A lone tryptophan sits in a loop at one side of this binding site, which also takes in nonpolar loops and parts of several helices. The target is a DinB-like domain-containing protein from Cytophagales, possibly one domain of it, and the binder is a 93-residue minibinder.

Target sequence: MEERDPATTNGPITPEERTYVVDTLLATRDALRQAVSGLSDDQQRYKTAPDRWSITACMEHIYLVERGISKAIHTAMLAPADPDRRMAIKVSDLFVIKAVRSRGVTIPAPTPFVPTGRFADVPSALEAFEQQRAATLTFAETAAADMRVHFFEHPVLGTLDAYQALLVIASHGERHRKQIEEIKASTAFPA

Starting binder: DDDFDNISNEELKEAFKLVLKKLKQYIEENDDDDDDDDDDFDSDDDDDDDDDEIEVFKILYNLFKDPFIADWDGEPTDETREGLILFLLIFTN

Backbone model:
Amino acid sequence: MEERDPATTNGPITPEERTYVVDTLLATRDALRQAVSGLSDDQQRYKTAPDRWSITACMEHIYLVERGISKAIHTAMLAPADPDRRMAIKVSDLFVIKAVRSRGVTIPAPTPFVPTGRFADVPSALEAFEQQRAATLTFAETAAADMRVHFFEHPVLGTLDAYQALLVIASHGERHRKQIEEIKASTAFPA
Amino acid sequence: DDDFDNISNEELKEAFKLVLKKLKQYIEENDDDDDDDDDDFDSDDDDDDDDDEIEVFKILYNLFKDPFIADWDGEPTDETREGLILFLLIFTN
Repeated sequence: MEERDPATTNGPITPEERTYVVDTLLATRDALRQAVSGLSDDQQRYKTAPDRWSITACMEHIYLVERGISKAIHTAMLAPADPDRRMAIKVSDLFVIKAVRSRGVTIPAPTPFVPTGRFADVPSALEAFEQQRAATLTFAETAAADMRVHFFEHPVLGTLDAYQALLVIASHGERHRKQIEEIKASTAFPA
Repeated sequence: DDDFDNISNEELKEAFKLVLKKLKQYIEENDDDDDDDDDDFDSDDDDDDDDDEIEVFKILYNLFKDPFIADWDGEPTDETREGLILFLLIFTN
């Protein structure tokens, strides 16, 4: 209902909030691992159309975005705590989850954002992803500093706190897990 | 090793305008899409998510147009450029 007011917001994330984000990061990791399990080489490289992504490309993209956001979180946590910046937050936790997870608006990525083939296959992309997710989980599980007073600036979404940035990571992973299942469900997907 | 320096400001502007157009179209097409005539109302919560999703995208649309109008009529700042790149990474494809 009402945005959190930085002047009235107190304390770090609740135990329930910490449990939620940790469990969601674990569940999306496990769901992604399961979604890409057992794929043949042809299945890993298959594209539904020439300008659409393969499953390997989806995993590369998930990894790179999580790495970028994790770097932004690290930078935010090194900056001094700034409770007054909470007044600049325009979006709720739930808004972040729903907006990032949704595939209701899809646009082909511009060419520079198309995965470049960094990984030869799904197992190599998955390994990099799982190493990155392990670091993300360690932060989410063990961070003692108050995530709610450290911030990530997004020129469109506005100010996000570091907890909301973790929600972006998990929701983005789920967005592309849905995409992977769409590829697997296509009629020409190799047997 | 993301080499996003190769993306021109014109490519970013065009991509951002396309996202705004798609959001507006989505909102117009789905503003009253609560009719799942053929679904049984047993354990499916997708209808509730769809209603919340429309409101979420209305909020997102208003957030997008405000920074774009205020900042993009001139040359984007480095912060705006970086944020738009990250947004496009998260919300495209």

Every structure and outcome here comes from computational prediction, and no binding has been measured. Each candidate edits the current lead, initially the starting binder, and is compared with it. Residues are the binder's unless assigned to the target.

## Candidate 1

What follows from Lys22Glu, Ile85Val and Leu89Arg? The candidate ranks worse and is dropped. Lys22 lies against target Ile107, and Ile85 and Leu89 against target Phe113. Arginine may suit that aromatic surface poorly, but the edited binder has no reliable placement from which to judge.

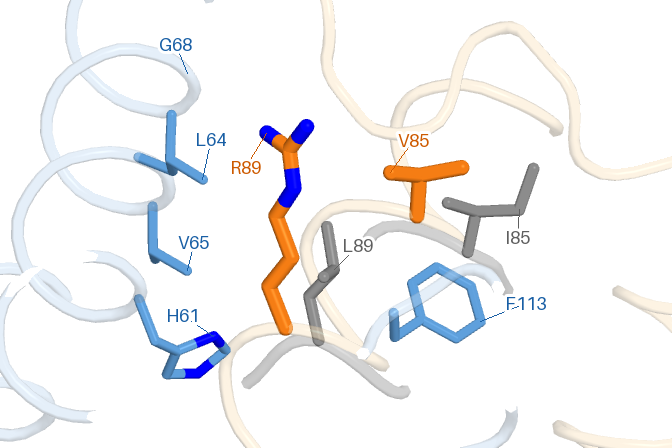
Leu89Arg and Ile85Val near target His61 and Phe113, with old side chains gray, new ones orange and target residues blue. The close-ups each come from a single predicted structure, whose polar contacts are dashed; the text counts only contacts that most of the models share.

## Candidate 2

How do Ala15Leu, Val56Ile and Thr92Ser fare? Together they rank higher and become the current lead. In the first helix, Leu15 keeps target Pro110 and also reaches target Ile107, while Ile56 retains valine's partners. Ser92, in the tail, leaves target Ile107 but hydrogen-bonds to target His61 and, through its backbone, to target Arg175 and His176. Either added packing or added hydrogen bonding could account for the gain.

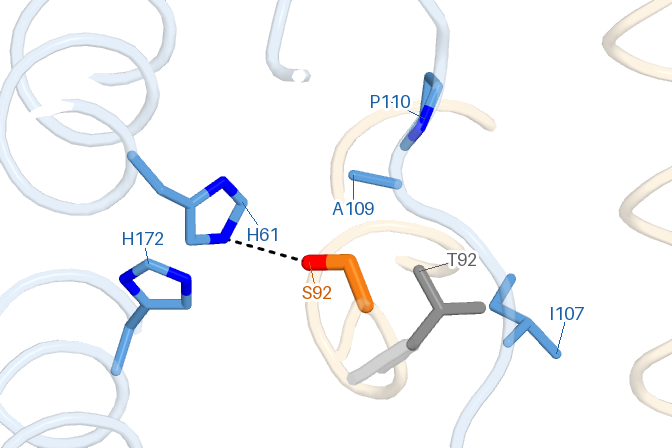
Thr92Ser near target His61, Ile107 and Ala109.

## Candidate 3

What about two isomer swaps, Leu60Ile and Ile90Leu? The pair is predicted to be deleterious and is discarded. Position 60 still meets target Phe95, and Leu90 adds target Val168 to its contact with target Val100. However, Ser92 loses its backbone hydrogen bond to target His176, so altered branching may shift the tail.

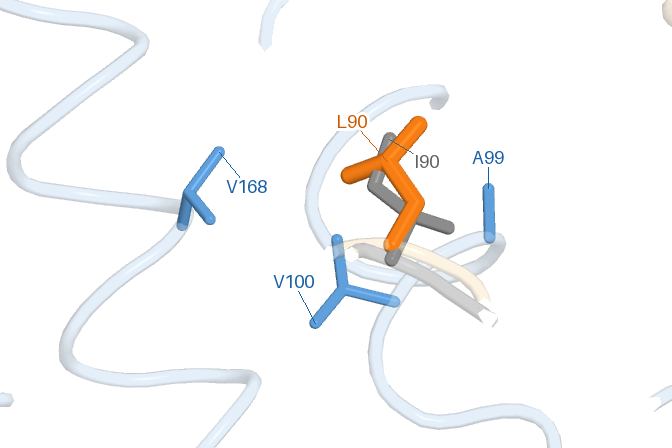
Ile90Leu near target Ala99, Val100 and Val168.

## Candidate 4

Where do Leu15Val, Tyr26Gln and Leu84Arg place the design? It ranks far lower, so the current lead stands. The original residues cover target Ile107 and Pro110, Gly104 and Val105, and His154 and Pro155, respectively. Smaller or more polar replacements plausibly cover these loops less well, though no dependable complex emerges.

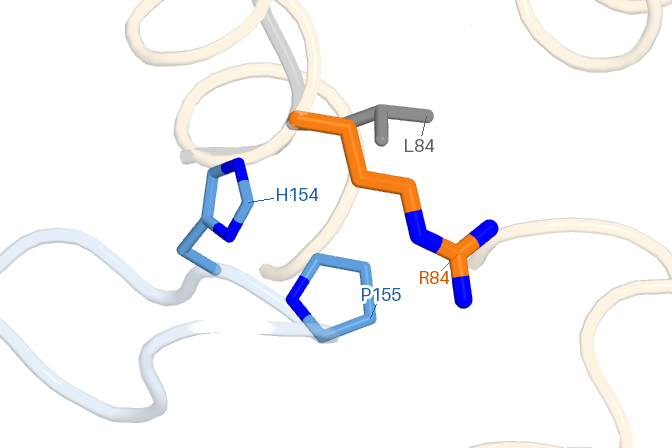
Leu84Arg near target His154 and Pro155.

## Candidate 5

What is the effect of Leu63Arg, Phe64Ser and Pro76Leu? The set is predicted to be beneficial, and all three edits carry forward. Leu63, in the second helix, only grazes the target, whereas Arg63 lies against target Lys90 and Val156 and hydrogen-bonds to the Lys90 backbone. Ser64 keeps target Val156 but gives up target His154, and position 76 has no lasting contact either way. Arginine's long reach and polar tip offer a likely, though untested, explanation.

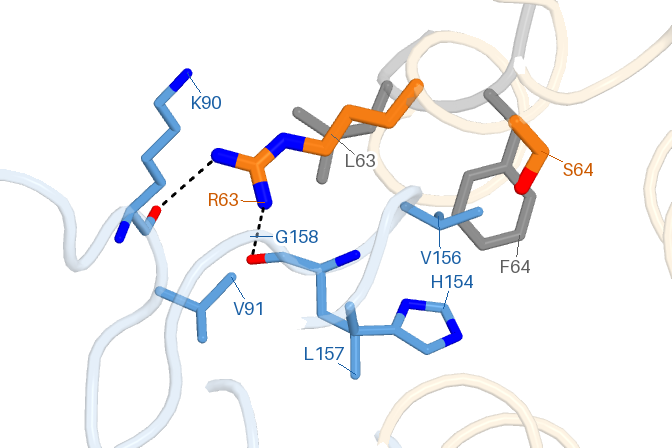
Leu63Arg and Phe64Ser near target Lys90, His154 and Val156.

## Candidate 6

How does the binder respond to Leu15Trp, Asp47Glu and Asp52Gln? It ranks far worse, and the edits are dropped. Trp15 adds target Ala109 to leucine's partners, but Lys22 loses a hydrogen bond to the target Thr106 backbone, perhaps because the bulky ring displaces the loop. Gln52 reduces a salt bridge with target Lys98 to a hydrogen bond. Position 47 makes no persistent contact before or after.

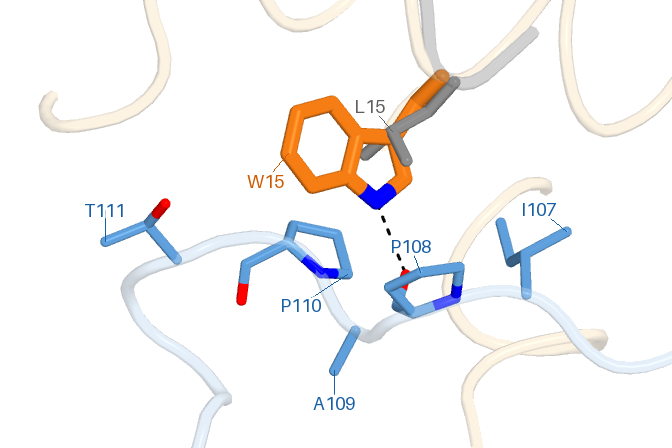
Leu15Trp near target Ile107, Ala109 and Pro110.

## Candidate 7

What happens with Ile90Leu and Phe91Leu, at the end of the fourth helix? This candidate ranks lower and is set aside. Both positions keep their backbone hydrogen bonds, and Leu90 again adds target Val168. Leu91, however, loses the ring's packing against target Val105 and Ile107. Ile90Leu has now appeared in two lower-ranking candidates, which casts suspicion on it without isolating it.

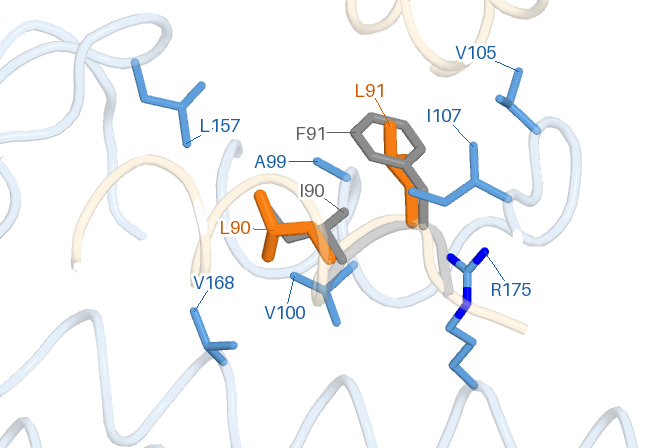
Phe91Leu and Ile90Leu near target Val100, Val105, Ile107 and Val168.

## Candidate 8

How do Asp3Leu, Leu86Lys and Leu89Val compare with the current lead? They are predicted to be strongly deleterious and are not kept. Leu3 gains target Pro112 but forfeits a salt bridge with target Arg67. In the fourth helix, Lys86 and Val89 both lose target Ile69. A charge among nonpolar neighbours may be costly, as may the missing salt bridge.

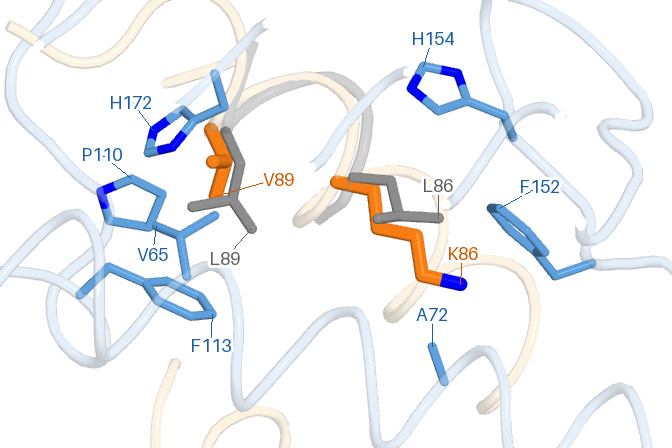
Leu89Val and Leu86Lys near target Val65, Phe113 and Phe152.

## Candidate 9

What comes of Tyr26Leu, Asp52Glu and Thr80His? The current lead stays, because the combination ranks worse. Leu26 only brushes target Gly104 and Val105, where tyrosine rests its flat ring. Glu52 preserves the salt bridge with target Lys98, and His80 trades target Pro155 for target Glu153. Thinner coverage of the target's loops is a plausible cause.

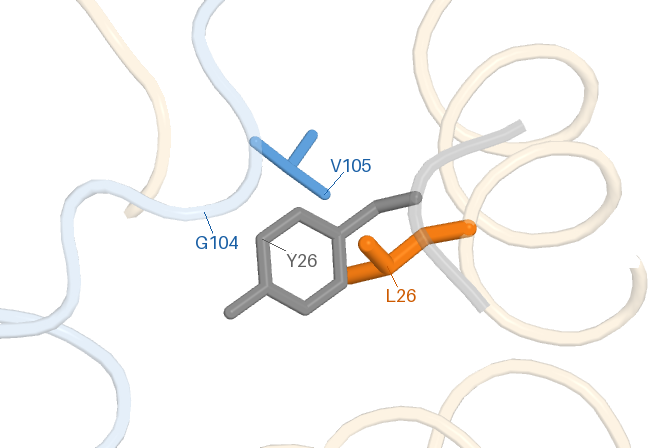
Tyr26Leu near target Gly104 and Val105.

## Candidate 10

What do Asp47Glu, Leu60Ala and Gly83Leu do? The design ranks far lower and is discarded. Asp47 has no steady partner, Leu60 contacts target Phe95 and Leu157, and the Gly83 backbone hydrogen-bonds to target His154. Alanine probably leaves a hydrophobic gap, but without a trustworthy placement the cause remains open.

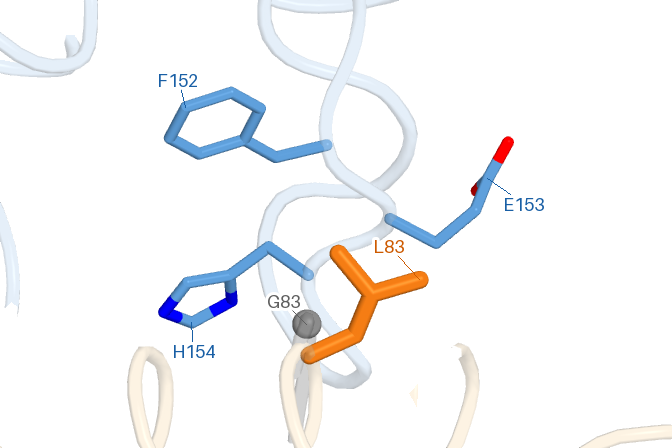
Gly83Leu near target Phe152, Glu153 and His154.

## Candidate 11

How do Asp52Gln and Ile56Thr, both in the second helix, turn out? They are predicted to be neutral, leaving the current lead in place. Gln52 again replaces the salt bridge to target Lys98 with a hydrogen bond, while Thr56 loses that lysine but keeps target Phe95 and Ala99. This patch seems tolerant, so Asp52Gln alone is unlikely to explain candidate 6.

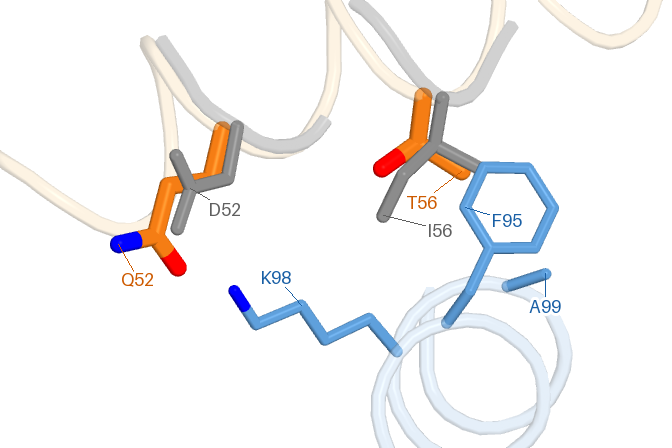
Ile56Thr and Asp52Gln near target Phe95, Lys98 and Ala99.

## Candidate 12

What results from Leu89Ala and Asn93Gln? The pair ranks better and becomes the current lead. Ala89 gives up target Val65 and Ile69 but keeps target Pro110 and Phe113. At the binder's C-terminus, Gln93 retains asparagine's contacts, lies against target Arg52, and adds hydrogen bonds to target Gln179 and the backbone of target Asp51 and Trp53. The longer amide seems to reach more polar partners, though alanine's share is unknown.

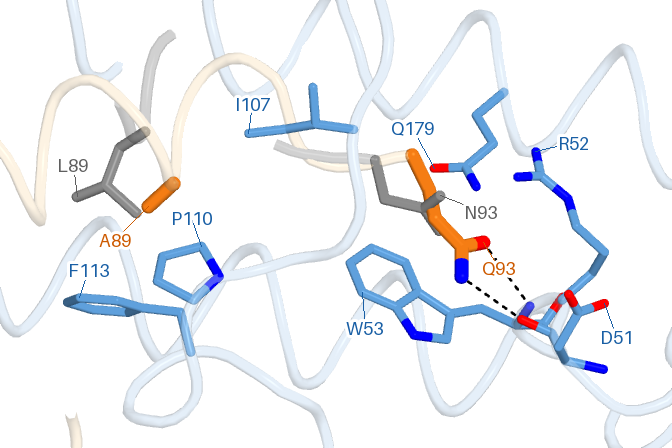
Asn93Gln and Leu89Ala near target Asp51, Trp53, Phe113 and Gln179.

## Candidate 13

Where do Glu11Gln, Glu53Met and Phe91Leu leave the ranking? It is about the same, and they are not adopted. Gln11 loses a hydrogen bond to target Thr111. Met53 loses one to target Ser102 but adds packing against target Lys98. Leu91 gives up target Val105 while keeping target Ile107 and its backbone bonds, suggesting that the aromatic ring is dispensable here.

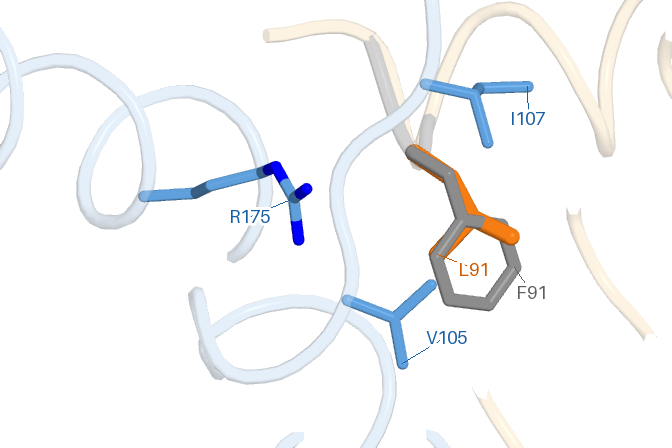
Phe91Leu near target Val105, Ile107 and Arg175.

## Candidate 14

What is predicted for Ile69Thr, Glu79Asp and Gly83Ile? The effect is roughly neutral, so the current lead remains. Thr69 withdraws slightly from target Pro155. Asp79 loses both a salt bridge with target Arg85 and a close approach to the like-charged target Glu153. Ile83 settles against target Phe152 and His154, where glycine makes little contact, so gains and losses may cancel.

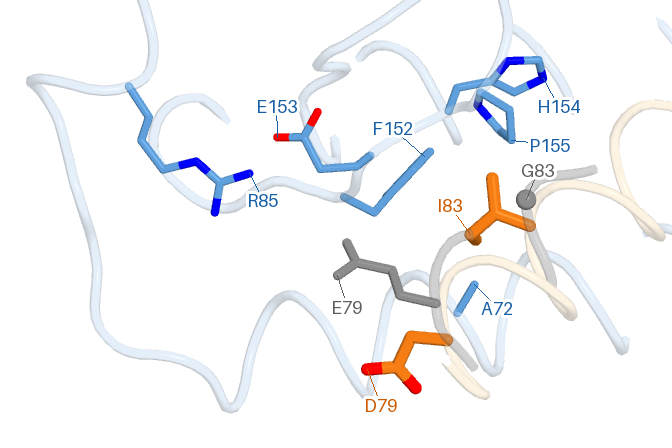
Gly83Ile and Glu79Asp near target Arg85, Phe152, Glu153 and His154.

## Candidate 15

How does the design do with Ile7Val, Ile59Phe and Glu79Lys? It ranks about level, and nothing carries forward. Val7 keeps target Pro112 but loses target Pro110, while Phe59 adds target Val91 to target Phe95. Lys79 finds no lasting partner. Glutamate's attraction to target Arg85 may be offset by repulsion from target Glu153, making it cheap to replace.

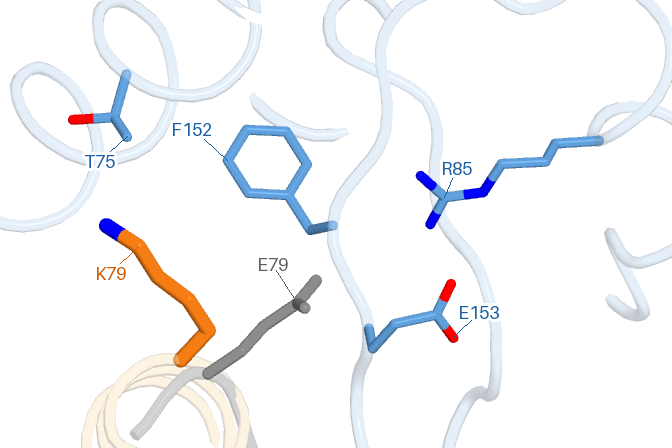
Glu79Lys near target Arg85 and Glu153.

## Candidate 16

What follows from Glu11Asp, Glu79Gln and Gln93Ile? The candidate ranks lower and is dropped. Asp11 loses target Thr111, and Gln79 only skims the target's strand at Phe151 and Phe152. Ile93 keeps a backbone pairing with target Ile107 but cannot make glutamine's side-chain hydrogen bonds. Since other edits at 11 and 79 appear in neutral candidates, the lost amide is the likeliest cause.

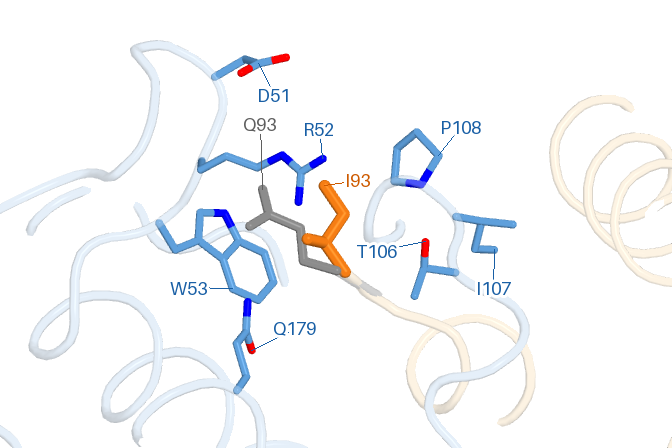
Gln93Ile near target Asp51, Trp53, Ile107 and Gln179.

## Candidate 17

How do Gly83Gln and Leu88Val, both in the fourth helix, fare? They rank higher and are kept. Gln83 lies against target Phe152 and His154, filling space that glycine leaves empty. Val88 keeps target Pro110 and releases target Ile107, which Leu15 now contacts. Ile83 reaches the same partners in a neutral candidate, so filling that space may not be the whole explanation.

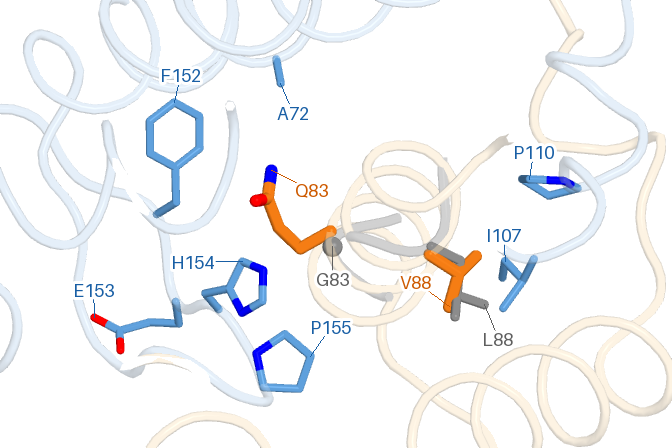
Gly83Gln and Leu88Val near target Ile107, Pro110, Phe152 and His154.

## What the predictions favor

Candidate 17 is the best design overall. It combines the edits of candidates 2, 5, 12 and 17, ranks far better than the starting binder, and has a confidently predicted interface.

Final binder: DDDFDNISNEELKELFKLVLKKLKQYIEENDDDDDDDDDDFDSDDDDDDDDDEIEIFKILYNRSKDPFIADWDGELTDETREQLILFVAIFSQ

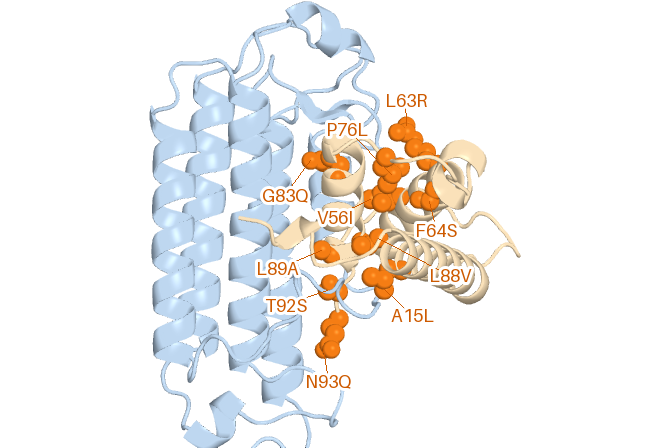
The whole final complex, with the target pale blue, the binder pale orange and side chains that differ from the start as orange spheres.

Because the edits come in groups, preferences at single positions are inferences. The predictions favor nonpolar coverage of the target loop from Val105 to Phe113, with leucine at 15 and compact residues at 88 and 89. They also favor tyrosine at 26 over target Gly104, leucine at 60 against target Phe95, leucines at 84 and 86, and isoleucine at 90 against target Val100.

Among polar side chains, the predictions favor a long arginine at 63 reaching the target backbone, glutamine at 83 beside target Phe152 and His154, and serine at 92. At 93 they favor a glutamine that hydrogen-bonds around target Trp53, while the neighbouring backbone engages target Ile107 and Arg175. Positions 11, 52, 53, 56 and 79 appear more forgiving.

The changes to avoid, judging from lower-ranking candidates, are positive charges at 84, 86 or 89, valine or tryptophan at 15, loss of the ring at 26, alanine at 60, leucine at 90 and a nonpolar side chain at 93.